# A nanobody against a bacterial DUF4145 domain-containing protein

The starting nanobody sits against a mostly helical face of its target, a bacterial DUF4145 domain-containing protein. Nothing here was measured: structures and effects on binding alike are computed predictions.

Target: MNTQPSPNFAFLAYHDARLVALATQAEEHFARDPAVTLFKLRQFGEVLAKRAAAKVALFVDPDEKQQFLIDRLFDRGAIGATQKQLFHDLRRVGNAAVHEDRGDHAEALHQLRMARELAVWFQRKVDSDYFEEG

Starting nanobody: EVQLQASGGGFVQPGGSLRLSCAASGSILKSDRYGWFRQAPGKEREFVSAIFYGREVISYYADSVKGRFTISRDNSKNTVYLQMNSLRAEDTATYYCAPLNSKDVRSDGDYWGQGTQVTVSS

Here is the predicted structure of the unmutated complex.
Amino acid sequence: MNTQPSPNFAFLAYHDARLVALATQAEEHFARDPAVTLFKLRQFGEVLAKRAAAKVALFVDPDEKQQFLIDRLFDRGAIGATQKQLFHDLRRVGNAAVHEDRGDHAEALHQLRMARELAVWFQRKVDSDYFEEG
Amino acid sequence: EVQLQASGGGFVQPGGSLRLSCAASGSILKSDRYGWFRQAPGKEREFVSAIFYGREVISYYADSVKGRFTISRDNSKNTVYLQMNSLRAEDTATYYCAPLNSKDVRSDGDYWGQGTQVTVSS
């Protein structure tokens, strides 16, 4: 059993271990079950959006749907248009994987890359906010 | 129409090695991501390996080939490779390469192009 954190996402451990666990699981399922990959990446997007909300002191109701949270993050200026689209893509594609029994490797690879782009963005935003406050 | 051409297959004994090549005929590789798939007679096409080639290189492998196969890309030769070591009878199949762009994924048809036969005979 490979239980090592993904080297592609390990830098997120300092922010939230769940992010690393979900991304690692997404990669572990990629070869044999890309639909599970897409589902795990939807969960990754949910956790990351909540971490971004926490960074700007935006309250998140436990029952709030991800689409509204993403839009609120954008309206608040916490994420830009590019991040908004990436978060929505993870949400929409992950939902389709559940409903359509759809999970091809091309979509899963694309969404793995998009999730990493969001992870890198989050890391840079945290670095910038720390610098600006300090 | 851009189709990828897989080549380098052949007959090999168990434990042997082969290197497959994937290139676009008369063109450069236009995608930053490619995959290898294989299909044995009477079986469905299955995933073998994928590479994303950007500022960072990311590769994935099916469990059955992990540790034995290596996917790589050589931009100077405009080719994606699959190095297959420690070959087994169950690796016998026609091998196909394809770009893994989500917009261009097709469920069937001529998208896959011609494959290359790998036969591992005990």

Numbering runs sequentially along each chain, not by an antibody scheme. In the binder's framework, Phe47 lies on target Phe30, Ala31 and His105, and Asp63 pairs with target Arg32. Binder Tyr60 hydrogen-bonds to target Glu27 and rests against Phe30, Leu109 and Leu112. The binder's CDR1 and CDR2 meet the target helix bearing Leu109, Arg113 and Arg116, while CDR3 reaches its early turns around Ala106.

Each trial makes a few swaps in the template, meaning the best design so far, and is judged against it.

## Around target Leu109

It would seem that R33S/A50N, in trial 1, leaves predicted affinity lower. In CDR1, binder Arg33 lies on target Leu109 and hydrogen-bonds to His110, though close to the like charge of Arg113. Serine keeps only a glancing touch on Leu109. In CDR2, Asn50 grazes target Phe30 and Leu109 as alanine did, but brings a polar amide to a greasy spot. Either change could be costly, and a new salt bridge from binder Arg106 to target Asp104 does not compensate.

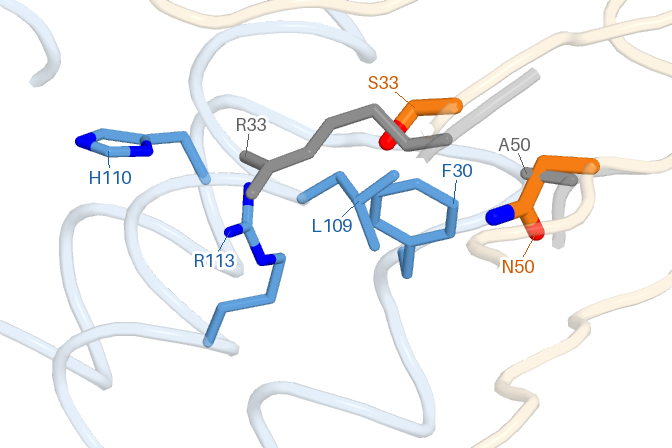
R33S/A50N beside target Phe30, Leu109, His110 and Arg113, with old side chains gray, new ones orange and target residues blue. The close-ups each come from a single predicted structure, whose polar contacts are dashed; the text counts only contacts that most of the models share.

The I51T/F52L/L100Q variant of trial 2 should bind far less tightly than the template. It has no reliable pose, so only the old contacts can guide us. Binder Ile51 brushes target Leu109, Phe52 leans on Arg113, and Leu100 in CDR3 covers Ala106 and Leu109. Making two of these hydrophobic side chains polar may be the trouble, but the swaps cannot be separated.

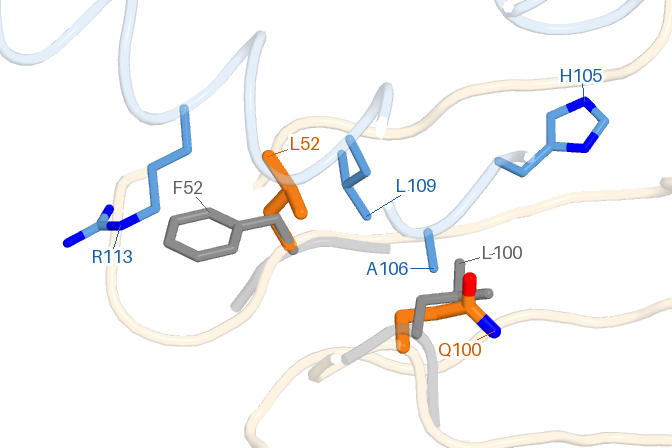
L100Q and F52L, laid onto the earlier design's pose, with target His105, Ala106, Leu109 and Arg113.

Trial 3, R33Q/I58T, is worth a look because it sharply impairs predicted binding. Again the binder cannot be placed with confidence. The swaps remove Arg33, with its hold on target Leu109 and His110, and shorten CDR2's Ile58, which rests on Asn8 in a target loop. Disturbing both sites together may be more than this interface tolerates.

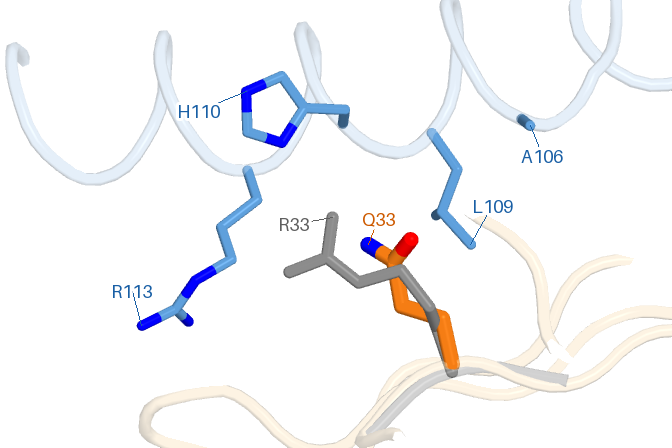
R33Q, laid onto the earlier design's pose, with target Ala106, Leu109, His110 and Arg113.

## Along the helix, from target Ala106 to Glu117

In trial 4, E56Y/S102P strengthens predicted binding. Binder Glu56 in CDR2 gives up a salt bridge with target Arg116, and tyrosine lies against that arginine instead. An exposed ion pair often earns little, whereas a ring can bury the arginine's flat surface. In CDR3, Ser102 rests on target Glu107, but proline settles on Ala106 and His110 and may also stiffen the loop. Both swaps enter the template.

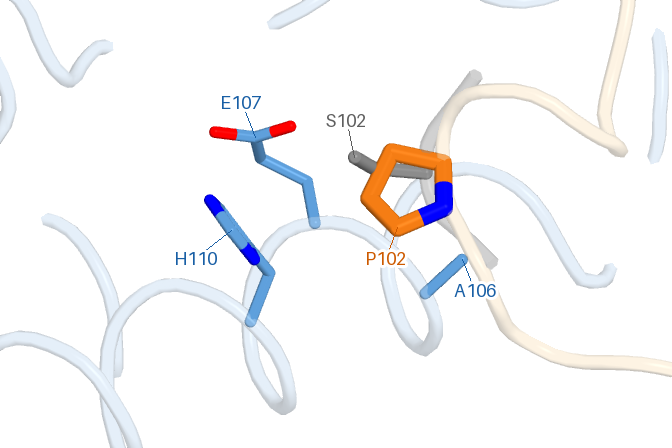
S102P with target Ala106, Glu107 and His110.

It would seem that R55P/S107G/D108P, in trial 5, leaves predicted affinity far lower. Binder Arg55 in CDR2 loses its salt bridge with target Glu117, and proline only skims Arg116. In CDR3, Ser107 had just a faint touch on target His99, and neither Gly107 nor either residue at 108 holds a contact. The binder adopts a different pose, perhaps because two prolines and a glycine reshape its loops.

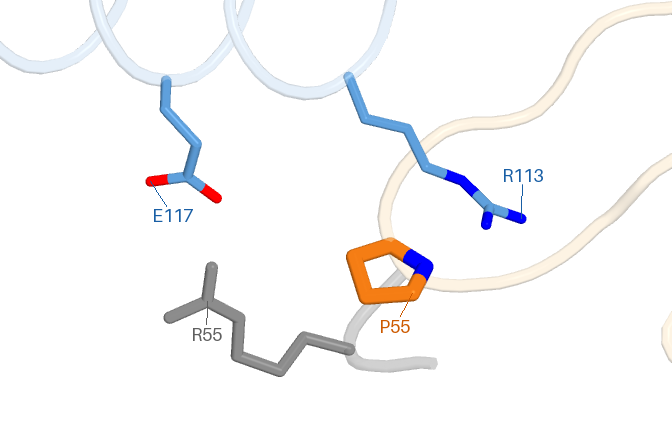
R55P with target Arg113 and Glu117.

The R33S/R55D variant of trial 6 should bind more tightly than the template. Binder Ser33 only grazes target Leu109 and Arg113, and Asp55 makes no lasting contact, so the His110 hydrogen bond and Glu117 salt bridge both go. The gains come next door: binder Asp32 pairs with target Arg113, Phe52 reaches Leu109, and Tyr56 hydrogen-bonds to Glu117.

Removing two positive charges plausibly suits a helix presenting Arg113 and Arg116. Both swaps are carried forward. R33S also appeared in trial 1, so its partner swap or the surrounding sequence evidently matters.

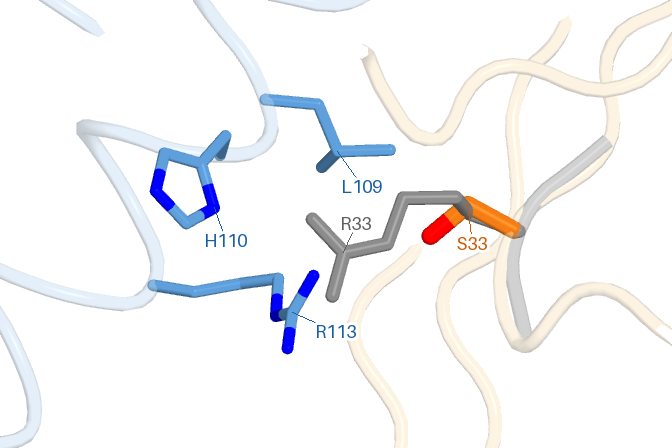
R33S with target Leu109, His110 and Arg113.

Trial 7, I51M/P99D/R106F, is worth a look because it hardly moves predicted binding. Binder Met51 brushes target Leu109 just as isoleucine did. In CDR3, Asp99 loses proline's faint touch on target Arg102 and forms no salt bridge, while position 106 stays unengaged. Binder Pro102 eases off target Ala106 without evident cost. The template stands.

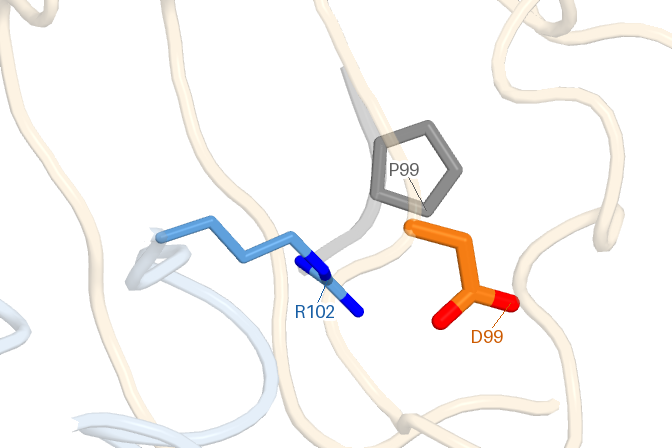
P99D with target Arg102.

In trial 8, F52V/P102S weakens predicted binding. Binder Val52 still meets target Leu109 and Arg113, as phenylalanine did. Serine at 102, however, trades proline's seat on target Ala106 and His110 for light touches on Glu107 and His110, and binder Tyr56 loses its hydrogen bond to Glu117. The contacts point toward the loss of proline, though valine may share the blame.

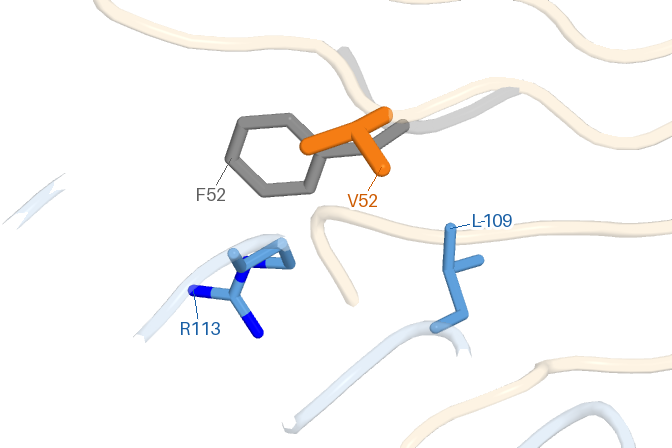
F52V with target Leu109 and Arg113.

## Between the helix and the target's Asn8 loop

It would seem that F52A/I58M/N101V, in trial 9, leaves predicted affinity higher. Where binder Ile58 met only target Asn8, the longer, flexible methionine spans Asn8, Phe9, Leu112, Arg113 and Arg116. Ala52 still meets target Leu109 and Arg113, so the ring was unnecessary for those contacts, and binder Asp32 now nestles against Arg113. In CDR3, Val101 keeps asparagine's light touch on target Ala106 but not on Arg113.

Binder Phe37, Ala98 and Leu100 all come away from target Arg102. My reading is that a closer CDR2 fit outweighs this, although no swap is isolated. All three join the template.

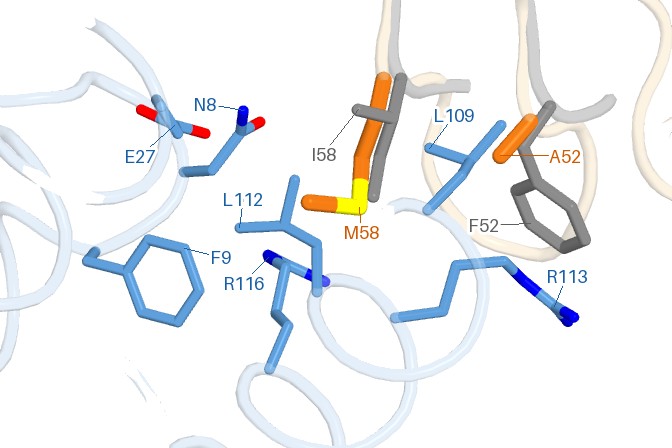
I58M and F52A with target Asn8, Phe9, Glu27, Leu109, Leu112, Arg113 and Arg116.

The Y56V/D108E variant of trial 10 should bind about as well as the template. Binder Tyr56, which now hydrogen-bonds to the backbone of target Arg113, gives way to a valine that keeps only the packing on Arg116. Binder Met58 lets go of target Phe9 and Arg116, but the backbone of binder Tyr53 gains a hydrogen bond to Arg113, perhaps in compensation. Position 108 remains out of contact. The template keeps tyrosine.

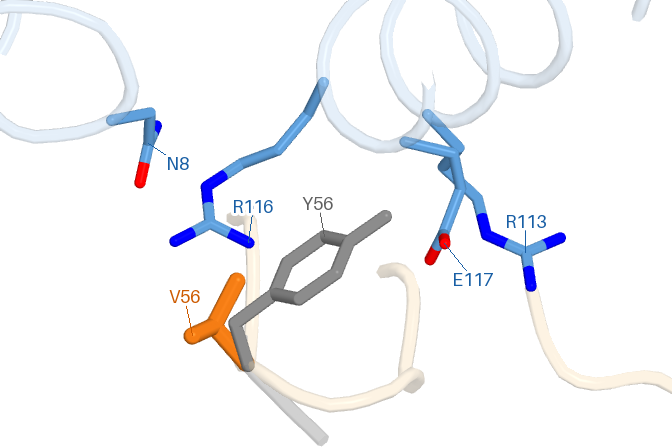
Y56V with target Asn8, Arg113, Arg116 and Glu117.

Trial 11, Y56S/L100K, is worth a look because it severely impairs predicted binding. Binder Ser56 only skims target Asn8 and Arg116, and Met58 slips off Arg113. Lys100 abandons leucine's contact with target Ala106 and finds no other. Serine is probably too small to cover Arg116, and lysine's charge would suit a nonpolar patch poorly. Either or both could account for the drop.

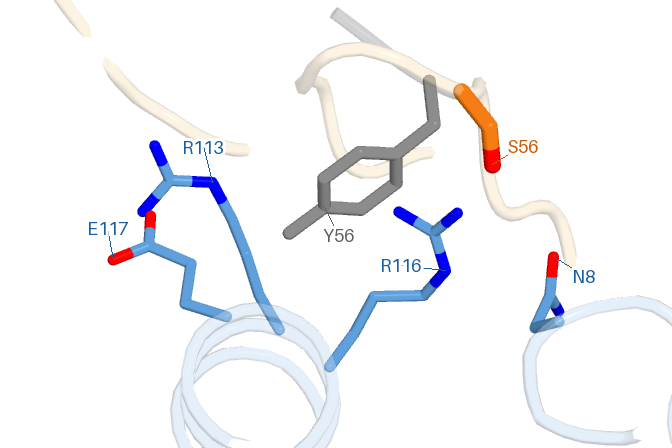
Y56S with target Asn8, Arg113, Arg116 and Glu117.

In trial 12, I51Y/Y56F/L100Y weakens predicted binding. Binder Tyr51 merely brushes target Leu109, as before. Phe56 lies on target Asn8 and Arg116 without the hydrogen bond to Arg113, but valine lacked that bond too and was tolerated. Tyr100 spreads beyond target Ala106 to His105 and Leu109, while binder Asp32 loosens against Arg113. The contacts offer no clear explanation, though the added bulk may disturb the fit.

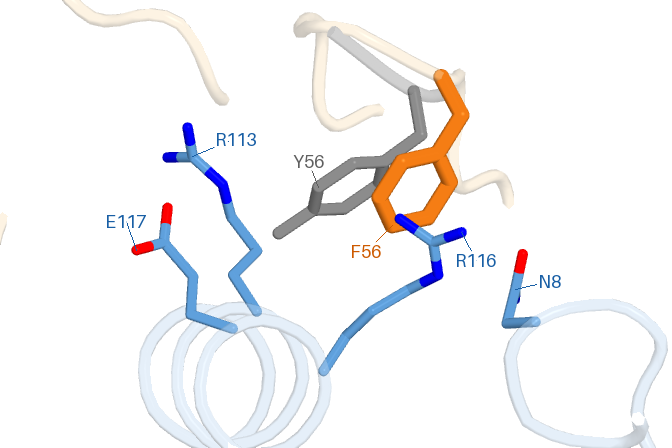
Y56F with target Asn8, Arg113, Arg116 and Glu117.

## The CDR1 and CDR3 flanks and the CDR2 loop

It would seem that Y34W/K103R/G109Y, in trial 13, leaves predicted affinity about where it was. Binder positions 34 and 109 make no sustained contact before or after. Binder Lys103 grazes target Arg102, and arginine puts a like charge close to it, while binder Leu100 regains target Leu109. These small effects may cancel, and the template is unchanged.

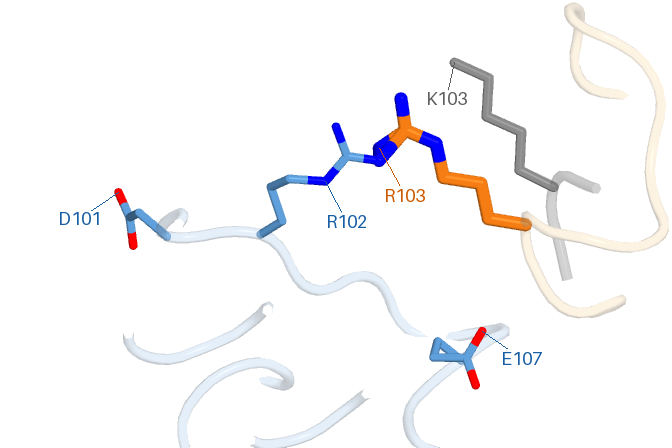
K103R with target Asp101, Arg102 and Glu107.

The S33H/M58G variant of trial 14 should bind about as tightly as the template. Glycine forfeits all of binder Met58's contacts, but His33 keeps serine's contact with target Leu109 and adds packing and a hydrogen bond to Arg113. Binder Tyr56 reaches target Phe9 and hydrogen-bonds to Glu27, a bond that binder Tyr60 loses. The backbone of binder Asp55 finds target Arg116, while Asp32 and Ala52 ease off Arg113.

Methionine is thus replaceable here, apparently because other residues take over its work. With no net gain, the template retains it.

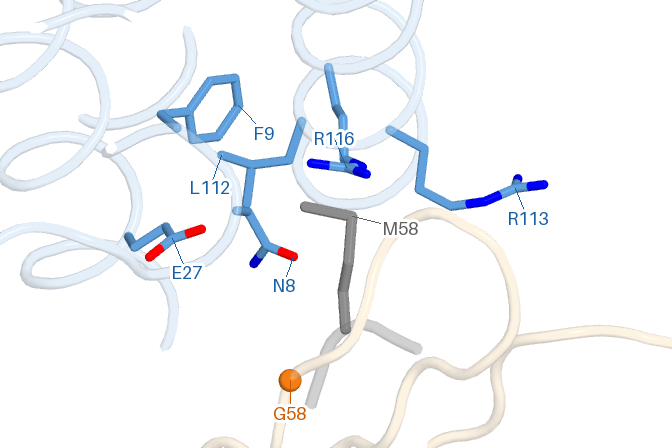
M58G with target Asn8, Phe9, Glu27, Leu112, Arg113 and Arg116.

Trial 15, Y53I/Y56V, is worth a look because it leaves predicted binding much the same. Neither side chain at binder position 53 engages the target, and Val56 again rests on target Arg116 without tyrosine's hydrogen bond. Binder Leu100 picks up target Leu109, while Asp32 loosens on Arg113 and Met58 leaves Phe9. The hydrogen bond again looks dispensable, but neither swap is kept.

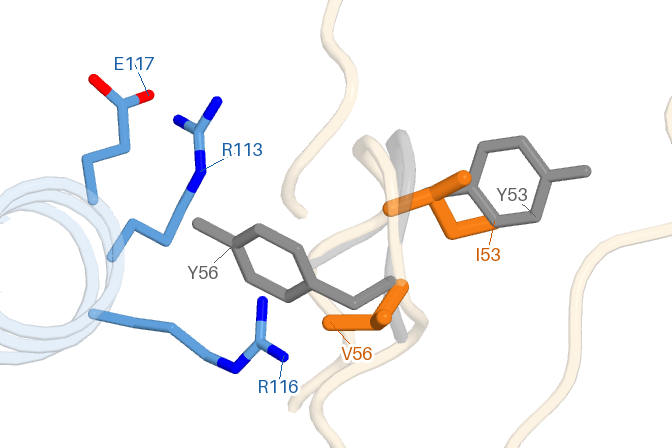
Y56V and Y53I with target Arg113, Arg116 and Glu117.

In trial 16, L29S/D108E leaves predicted binding essentially unchanged. Binder position 29 in CDR1 and position 108 in CDR3 have no regular partner on the target in either form, which probably explains the indifference. Binder Asp32 fits less closely against target Arg113 at no evident cost. The template stays.

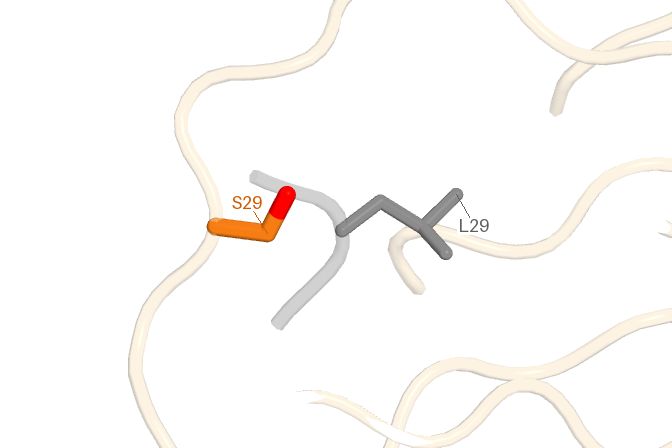
L29S, with the old binder laid onto the new pose and no target residue near enough to draw.

It would seem that K30S/V57T/D108E, in trial 17, leaves predicted affinity roughly where it was. Binder positions 30 and 108 stay clear of the target, and Thr57 loses only valine's slight touch on target Asn8. Neighboring Met58 releases target Phe9 and Arg116, suggesting that these contacts add little individually. None of the swaps is adopted.

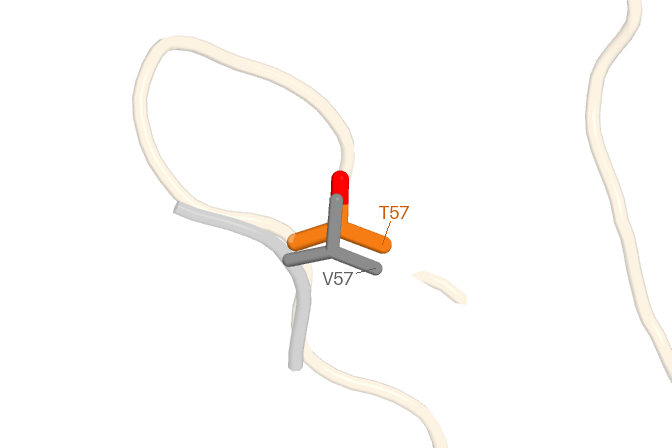
V57T, with no target residue near enough to draw.

The Y56Q/P102V variant of trial 18 should bind about as well as the template. Binder Gln56 still lies along target Arg116 and exchanges tyrosine's hydrogen bond for bonds to Asn8 and Arg116. Binder Pro102 by now only grazes target Ala106, Glu107 and His110, and valine sits more firmly on the latter two. Binder Met58 leaves target Phe9. These look like even trades, and the template holds.

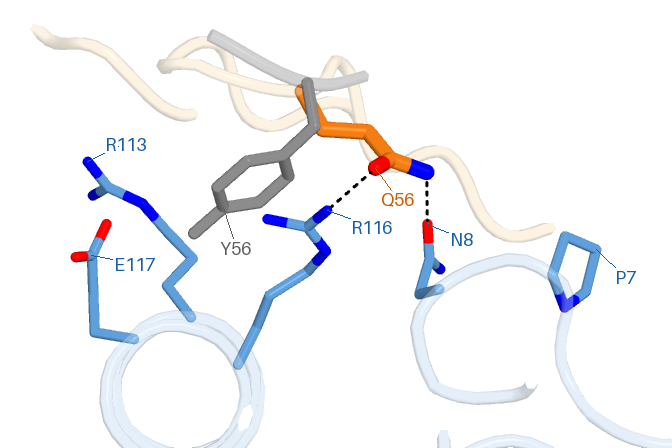
Y56Q with target Pro7, Asn8, Arg113, Arg116 and Glu117.

## What the target asks of a binder

The best design is the one from trial 9, carrying R33S/F52A/R55D/E56Y/I58M/N101V/S102P. It is predicted to bind far better than the start, with a confidently modelled interface.

Final nanobody: EVQLQASGGGFVQPGGSLRLSCAASGSILKSDSYGWFRQAPGKEREFVSAIAYGDYVMSYYADSVKGRFTISRDNSKNTVYLQMNSLRAEDTATYYCAPLVPKDVRSDGDYWGQGTQVTVSS

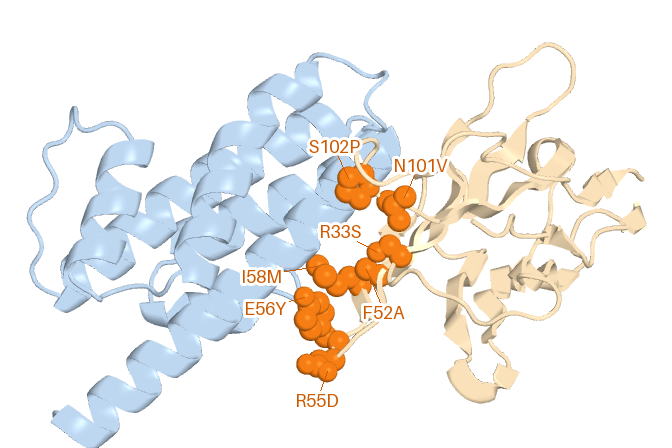
The final complex, target pale blue and binder pale orange, with side chains that differ from the start as orange spheres.

The predictions favor broad, largely nonpolar coverage of target Phe30, Leu109 and Leu112 and the sides of Arg113 and Arg116. Binder Phe47 and Tyr60 supply the aromatic base, though neither was varied. Beside them, the best design has small residues at 33, 50 and 52, with Asp32 free to pair with target Arg113. Arginines at binder positions 33 and 55 are better dropped together.

Binder position 56 appears to need an uncharged side chain that can lie on target Arg116: tyrosine, valine and glutamine all serve. Methionine at 58 bridges the target's helix and Asn8 loop, although glycine with His33 does about as well. In CDR3, the predictions favor leucine at 100 against target Ala106, and proline or valine at 102 near His110.

The swaps to treat warily, each seen only in combination, are polar or bulky replacements for binder Leu100, serine at 56 or 102, asparagine at 50, and the loop prolines at 55 and 108. Changes at outlying binder positions such as 29, 30 and 34 are expected to matter little.